A binder for this site must cover greasy side chains that lie among positively charged arginines, without burying a charge that has no partner. The target is the small subunit of 3-isopropylmalate dehydratase from Methanomicrobiales, possibly just one domain of it. All structures and outcomes here are computed predictions, not measurements.

Target sequence: MENKGTAVCIGEDVDTDMIIAGRYLRTKDRKVWADHAFEDYDPDIAGRLKGSVIIAGKNIGCGSSREQAAIALKEAGVLAVVSPSFARIFFRNLVNTGILVFETDEIKCKDGDEVIFSADEDRVEVAGIRYDAKPISESMKEIIRAGGLIEYMRKRR

Starting minibinder: MSKAEEDYEELQELRQEFRQALEEIKEAGDELREDDIDLYEFNIALISRLMKETKEEIEEEENQ

Predicted structure:
């Protein structure tokens, strides 16, 4: 099954503080986290996240281990994150939050580019150019397909 | 059973599933599944934290 989204392009080494600033974590309010996603990186991004695919440079999600970064992206409506490399904890938080992950070669990206992606085929297409992603396991795909770890637990019963 | 008690039982079952899957991967010695090993260990710890929080909810309901 192919899915479509709109590219939001970000640079390399974008850390979890840039995705969701620590000052918002006390509220425990997902809408607040989503509304302020990327505020310290580029404040115009939050308004473009619904239905988007984030196309990042290397080392996305570095810095502190902040599960709220993945939750903010999910609540904002991000469909997938594409990067040449992911910080390990951010990768696991994305999977457990139900956001598709694609580890590909670096993609030249313009904001607004059409992104076609398929988890079943481990493939991303940006502006008509096809990129193969490193395969992830079926168990990771099942968790993502369910909508995250908690939804995975509930749907199995 | 309360919703919190149902959640606790479901979490316990899910944790056991990850524990069993982790043992099977380690017994097979498949180094190509290192990311799955890391995820399963991460999820066992996460589920254990959620179980503790859920148990506190159950105790609070019993005190109301």
């Amino acid at each position: 099954m192919e899915n479509k989204g709109t590219a939001v392009c970000i640079g390399e080494d974008v850390d979890t503080d840039m995705i969701i600033a620590g000052r918002y974590l006390r509220t425990k309010d997902r809408k607040v986290w989503a509304d302020h996603a990327f505020e310290d990186y580029d404040p115009d991004i939050a308004g473009r996240l619904k239905g988007s695919v984030i196309i990042a440079g290397k080392n996305i999600g570095c810095g502190s281990s902040r599960e709220q970064a993945a939750i903010a992206l999910k609540e904002a409506g991000v469909l997938a994150v594409v990067s040449p490399s992911f910080a390990r904890i951010f990768f696991r938080n994305l999977v457990n939050t139900g956001i598709l992950v694609f580890e590909t070669d670096e993609i030249k990206c313009k904001d607004g580019d059409e992104v076609i992606f398929s988890a079943d085929e481990d493939r991303v297409e940006v502006a008509g150019i096809r990129y193969d992603a490193k395969p992830i396991s079926e168990s990771m795909k099942e968790i993502i397909r369910a909508g995250g770890l908690i939804e995975y637990m509930r749907k199995r019963r | 059973m309360s919703k919190a008690e149902e959640d606790y039982e479901e979490l316990q079952e899910l944790r056991q599933e990850f524990r069993q899957a982790l043992e099977e991967i380690k017994e097979a010695g498949d180094e190509l599944r290192e990311d799955d090993i890391d995820l399963y260990e991460f999820n066992i710890a996460l589920i254990s934290r959620l179980m503790k929080e859920t148990k506190e909810e159950i105790e609070e309901e019993e005190n109301q």

The binder's first helix lies along target residues Leu149 to Arg157, while its second reaches the regions around Arg92 and Met140. Replacements are always in the binder, and every residue numbered above 64 is the target's. Each variant is made from the running best, initially the starting design, and compared with it.

## Variant 1: positions 13 and 43

The replacements are glutamate 13 to tryptophan and asparagine 43 to aspartate. Glu13 forms a salt bridge with target Arg157; Asn43 hydrogen-bonds to Asn96 and rests against Leu149. The predicted loss is large, and no reliable complex emerges. Removing a charge pair could be responsible, as could putting a carboxylate beside a leucine.

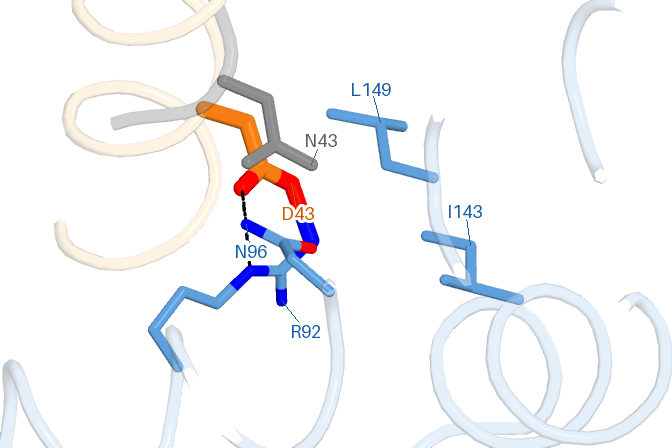
Asparagine 43 to aspartate near target Asn96 and Leu149, with the old side chain gray, the new one orange and target residues blue. Throughout, dashed lines are the polar contacts of just the one model drawn; some don't hold up in repeat predictions, and the text doesn't count them.

## Variant 2: positions 10 and 35

Next come glutamate 10 to alanine and aspartate 35 to asparagine. Glu10 lies against target Met153, and Asp35 pairs with Lys134. This variant is a poorer predicted binder. Ala10 still meets Met153 and adds Arg157, but Asn35 only grazes Met140. The lost salt bridge may be the cost, although binder Asp38 gains one with Arg92.

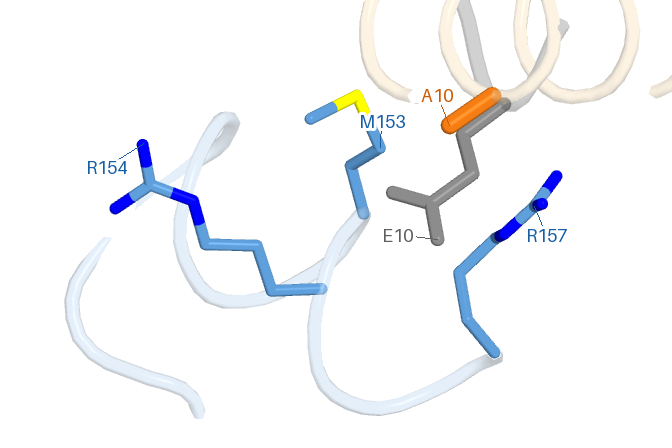
Glutamate 10 to alanine, with target Met153, Arg154 and Arg157.

## Variant 3: positions 35 and 39

Here we change aspartate 35 to glutamate and leucine 39 to phenylalanine. Asp35 pairs with target Lys134, while Leu39 sits against Arg92 and Met140. The modelled interaction gets stronger, and both replacements enter the running best.

Glu35 switches partners to Arg88. Phe39 keeps the leucine's contacts and adds Val95, Asn96 and Ile143, though binder Asn43 leaves Leu149. The ring probably fills this largely nonpolar patch better, but the longer acid may also contribute.

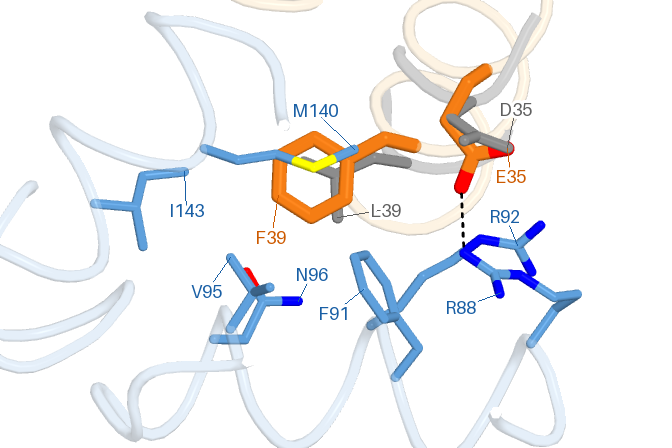
Leucine 39 to phenylalanine and aspartate 35 to glutamate, with target Arg88, Arg92, Val95, Met140 and Ile143.

## Variant 4: positions 7 and 11

Aspartate 7 to serine is combined with leucine 11 to glutamine. Asp7 bridges to target Arg154, and Leu11 leans on Met153. The pair scores far below the running best. Ser7 has no lasting partner and Gln11 hardly reaches Met153, so the helix seems to lose ionic and hydrophobic support together.

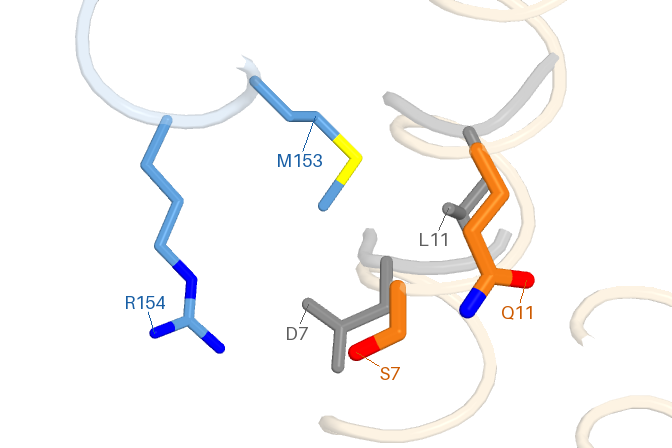
Leucine 11 to glutamine and aspartate 7 to serine, with target Met153 and Arg154.

## Variant 5: positions 7 and 14

This variant takes aspartate 7 to asparagine and leucine 14 to glutamate. Asp7 pairs with target Arg154; Leu14 nestles among Leu149, Tyr152 and Met153. Binding is predicted to be much weaker, with no dependable placement of the binder. Burying a charge in that nonpolar patch is likely costly, and neutral Asn7 cannot make a salt bridge.

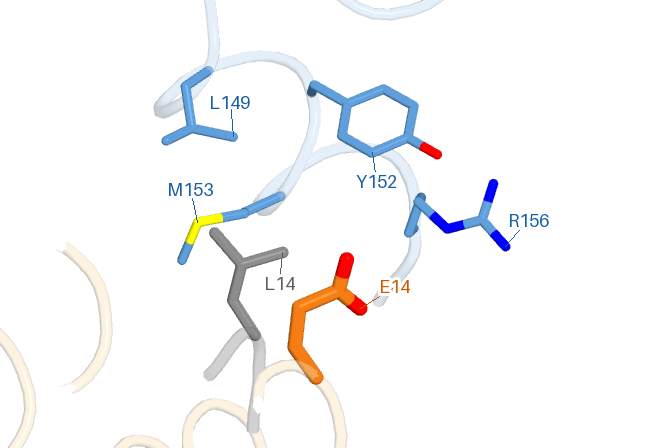
Leucine 14 to glutamate, with target Leu149, Tyr152, Met153 and Arg156.

## Variant 6: positions 36 and 42

We try aspartate 36 to asparagine with phenylalanine 42 to tyrosine. Asp36 hydrogen-bonds to target Ser137, and Phe42 lies against Ile89 and Arg92. A large predicted loss follows. Asn36 scarcely meets Ser137, while Tyr42 keeps Arg92 but trades Ile89 for a hydrogen bond to Asn93. Binder Asp38 also takes over Arg88 from Glu35. The new hydrogen bond apparently cannot repay what is lost.

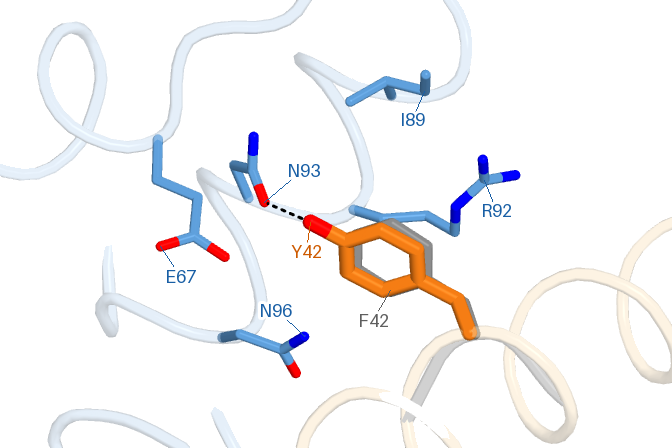
Phenylalanine 42 to tyrosine, with target Ile89, Arg92 and Asn93.

## Variant 7: positions 13 and 17

The changes are glutamate 13 to methionine and glutamate 17 to glutamine. In the running best, Glu13 only brushes target Arg156, whereas Glu17 forms a salt bridge with it and hydrogen-bonds to Tyr152. The variant is a much poorer predicted binder and has no trustworthy pose. Removing two negative charges beside arginines plausibly explains this.

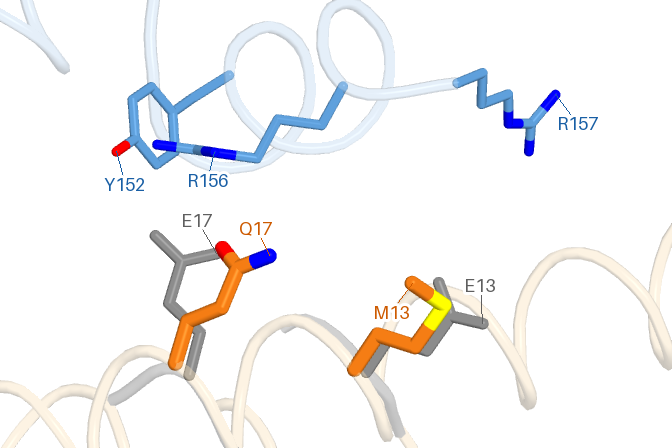
Glutamate 17 to glutamine and glutamate 13 to methionine, with target Tyr152, Arg156 and Arg157.

## Variant 8: positions 17 and 39

Glutamate 17 to histidine accompanies phenylalanine 39 to leucine. Glu17 engages target Tyr152 and Arg156, while Phe39 spans Arg92, Val95, Asn96, Met140 and Ile143. The modelled interaction gets weaker. His17 touches and hydrogen-bonds to Arg156 without a salt bridge, and Leu39 retains only Arg92 and Met140. Either the missing charge or the reduced coverage could account for it.

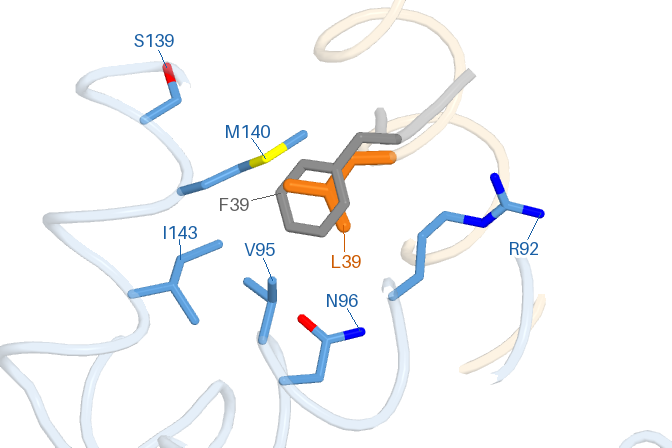
Phenylalanine 39 to leucine, with target Arg92, Val95, Asn96, Met140 and Ile143.

## Variant 9: positions 42 and 46

Now we change phenylalanine 42 to leucine and leucine 46 to methionine. Phe42 contacts target Ile89 and Arg92; Leu46 skims Glu67, Asn96 and Leu149. This scores far below the running best, and the binder's position is uncertain. Both sites remain hydrophobic, which suggests that shape matters too.

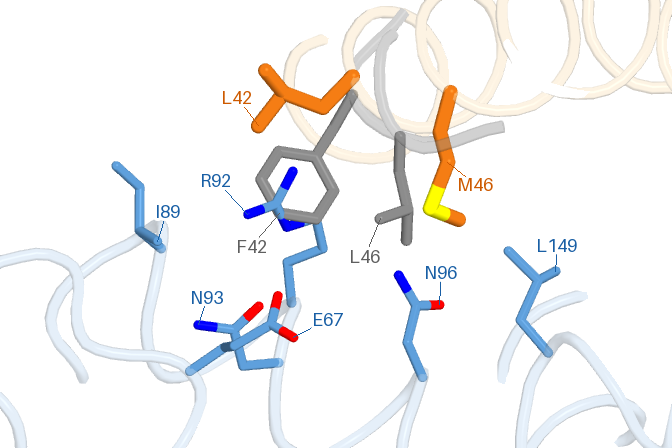
Phenylalanine 42 to leucine and leucine 46 to methionine, with target Ile89, Arg92, Asn96 and Leu149.

## Variant 10: positions 14 and 17

Leucine 14 to tryptophan joins glutamate 17 to asparagine. Leu14 sits among target Leu149, Tyr152 and Met153, and Glu17 meets Tyr152 and Arg156. The variant is predicted to bind far more weakly, without a credible docking arrangement. Tryptophan may overfill the space, while asparagine gives up both reach and charge.

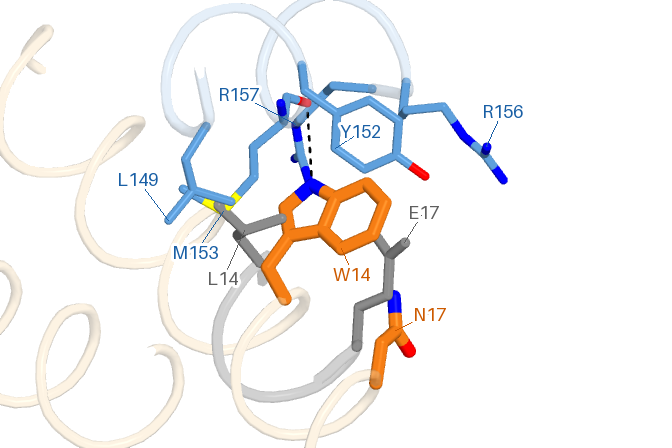
Leucine 14 to tryptophan and glutamate 17 to asparagine, with target Leu149, Tyr152, Met153 and Arg156.

## Variant 11: positions 10 and 36

The replacements are glutamate 10 to glycine and aspartate 36 to glutamate. Glu10 now touches target Met153 and pairs with Arg154; Asp36 hydrogen-bonds to Ser137. The result is a predicted gain, and both are carried into the running best.

Gly10 has little contact with Met153 or Arg157, and Glu36 rests against Ser137. Binder Asp7 gains contact with Met153 and Glu9 bridges to Arg157, while Phe39 leaves Asn96. Glycine usually destabilizes helices, but here it may let its neighbors approach the target. Its effect cannot be separated from that of Glu36.

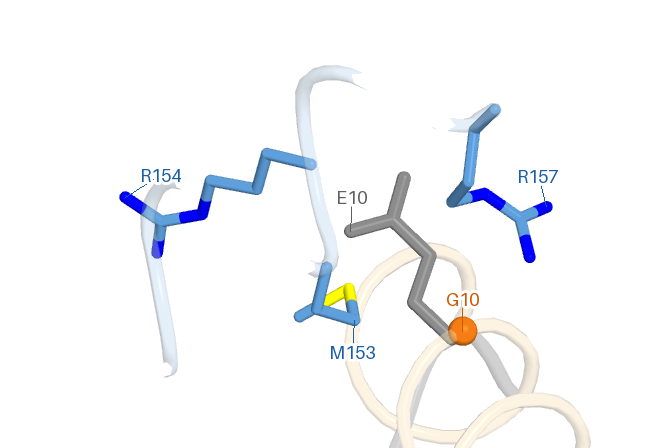
Glutamate 10 to glycine, with target Met153, Arg154 and Arg157.

## Variant 12: positions 14 and 42

We take leucine 14 to methionine and phenylalanine 42 to methionine. Leu14 contacts target Leu149, Tyr152 and Met153, and Phe42 covers Ile89 and Arg92. The modelled interaction gets much weaker. Met14 keeps the same partners, but Met42 loses Ile89, and binder Leu46 leaves Leu149. As with Tyr42, losing Ile89 accompanies a predicted loss, hinting that this contact matters.

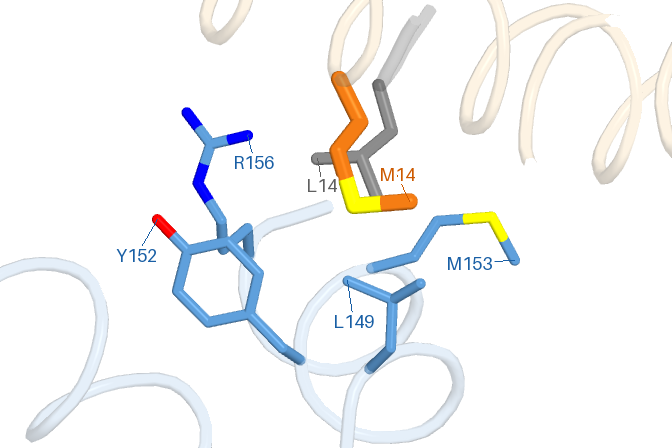
Leucine 14 to methionine, with target Leu149, Tyr152, Met153 and Arg156.

## Variant 13: positions 6 and 7

Glutamate 6 to lysine is paired with aspartate 7 to alanine. Glu6 lightly touches target Arg157, while Asp7 meets Met153 and bridges to Arg154. The predicted loss is large, and no binding mode is reliable. Adding positive charge and removing two acids probably disfavors this arginine-rich surface.

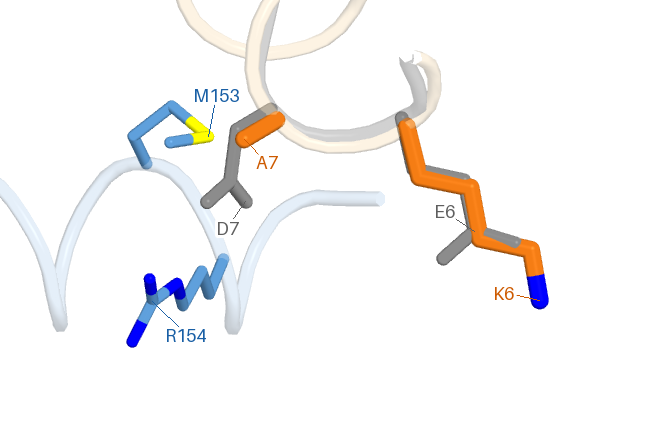
Aspartate 7 to alanine and glutamate 6 to lysine, laid onto the earlier design's pose, with target Met153 and Arg154.

## Variant 14: positions 9 and 36

Here the changes are glutamate 9 to aspartate and glutamate 36 to serine. Glu9 pairs with target Arg157, and Glu36 lies against Ser137. The variant is a far poorer predicted binder. Both shorter side chains only graze their partners, and binder Glu35 loses its bridge to Arg88. Position 9 keeps its charge, so reach may matter there.

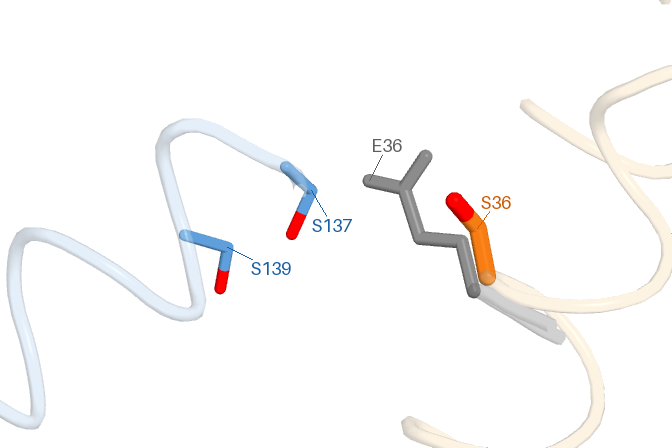
Glutamate 36 to serine, with target Ser137 and Ser139.

## Variant 15: positions 9 and 43

Glutamate 9 to lysine comes with asparagine 43 to methionine. Glu9 bridges to target Arg157, and Asn43 hydrogen-bonds to Asn96. Predicted binding weakens sharply. Lys9 finds no stable partner, and Met43 touches Asn96 and Leu149 without the hydrogen bond. Binder Leu14 and Phe18 both lose Leu149, so methionine may displace them, on top of the cost of reversing a charge.

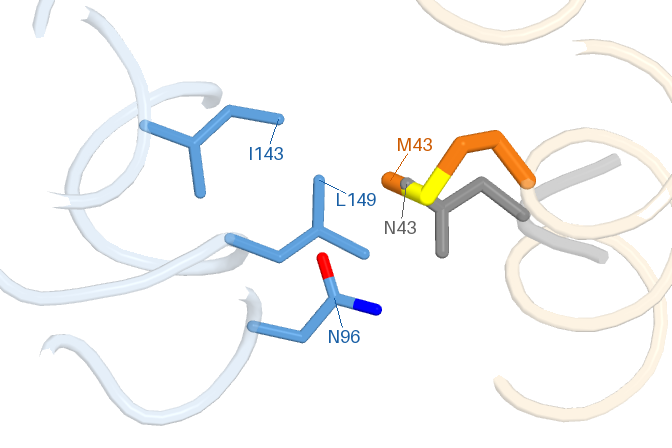
Asparagine 43 to methionine, with target Asn96, Ile143 and Leu149.

## Variant 16: positions 17 and 18

We change glutamate 17 to arginine and phenylalanine 18 to valine. Glu17 pairs with target Arg156, while Phe18 covers Leu149 and Tyr152. This scores far below the running best. Arg17 puts a positive charge near Arg156, and Val18 makes no persistent contact. Repulsion and lost packing probably both contribute.

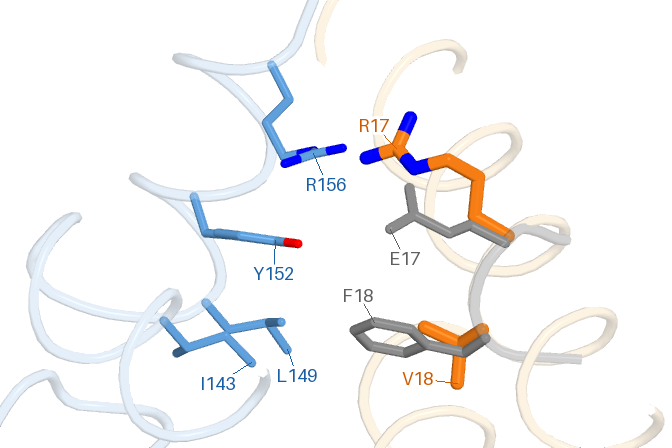
Glutamate 17 to arginine and phenylalanine 18 to valine, with target Leu149, Tyr152 and Arg156.

## The resulting design

The overall best is variant 11, carrying Gly10, Glu35, Glu36 and Phe39. It is predicted to bind far more tightly than the starting design, with a confidently modelled interface.

Final sequence: MSKAEEDYEGLQELRQEFRQALEEIKEAGDELREEEIDFYEFNIALISRLMKETKEEIEEEENQ

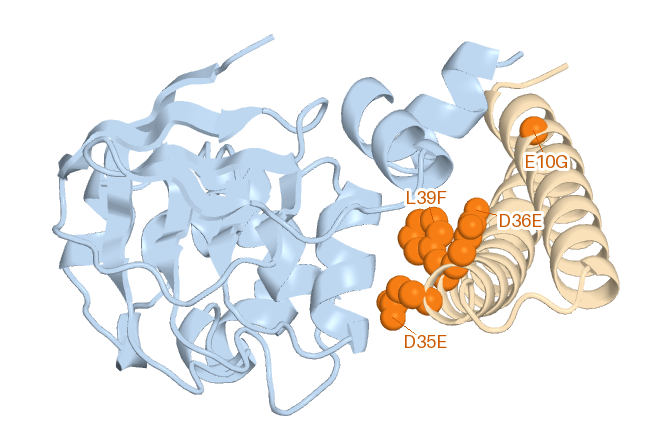
The final complex, with the target pale blue, the binder pale orange and side chains that differ from the start as orange spheres.

## What the target wants

Because replacements come in pairs, preferences at single positions remain inferences. The predictions favor closely fitted nonpolar side chains: binder Leu11, Leu14 and Phe18 on the target patch of Leu149, Tyr152 and Met153; Phe39 against Arg92, Val95, Met140 and Ile143; and Phe42 against Ile89 and Arg92.

Around these, they favor acids that reach the target's arginines: Asp7 for Arg154, Glu9 and Glu13 for Arg157, Glu17 for Arg156, and Glu35 for Arg88. Neutral Asn43 supplies a hydrogen bond to Asn96, and Gly10 with Glu36 is favored as a combination.

They argue against neutralizing or reversing those acids, shortening Glu9, putting polar groups into the nonpolar patches, and assuming that one hydrophobic side chain can stand in for another.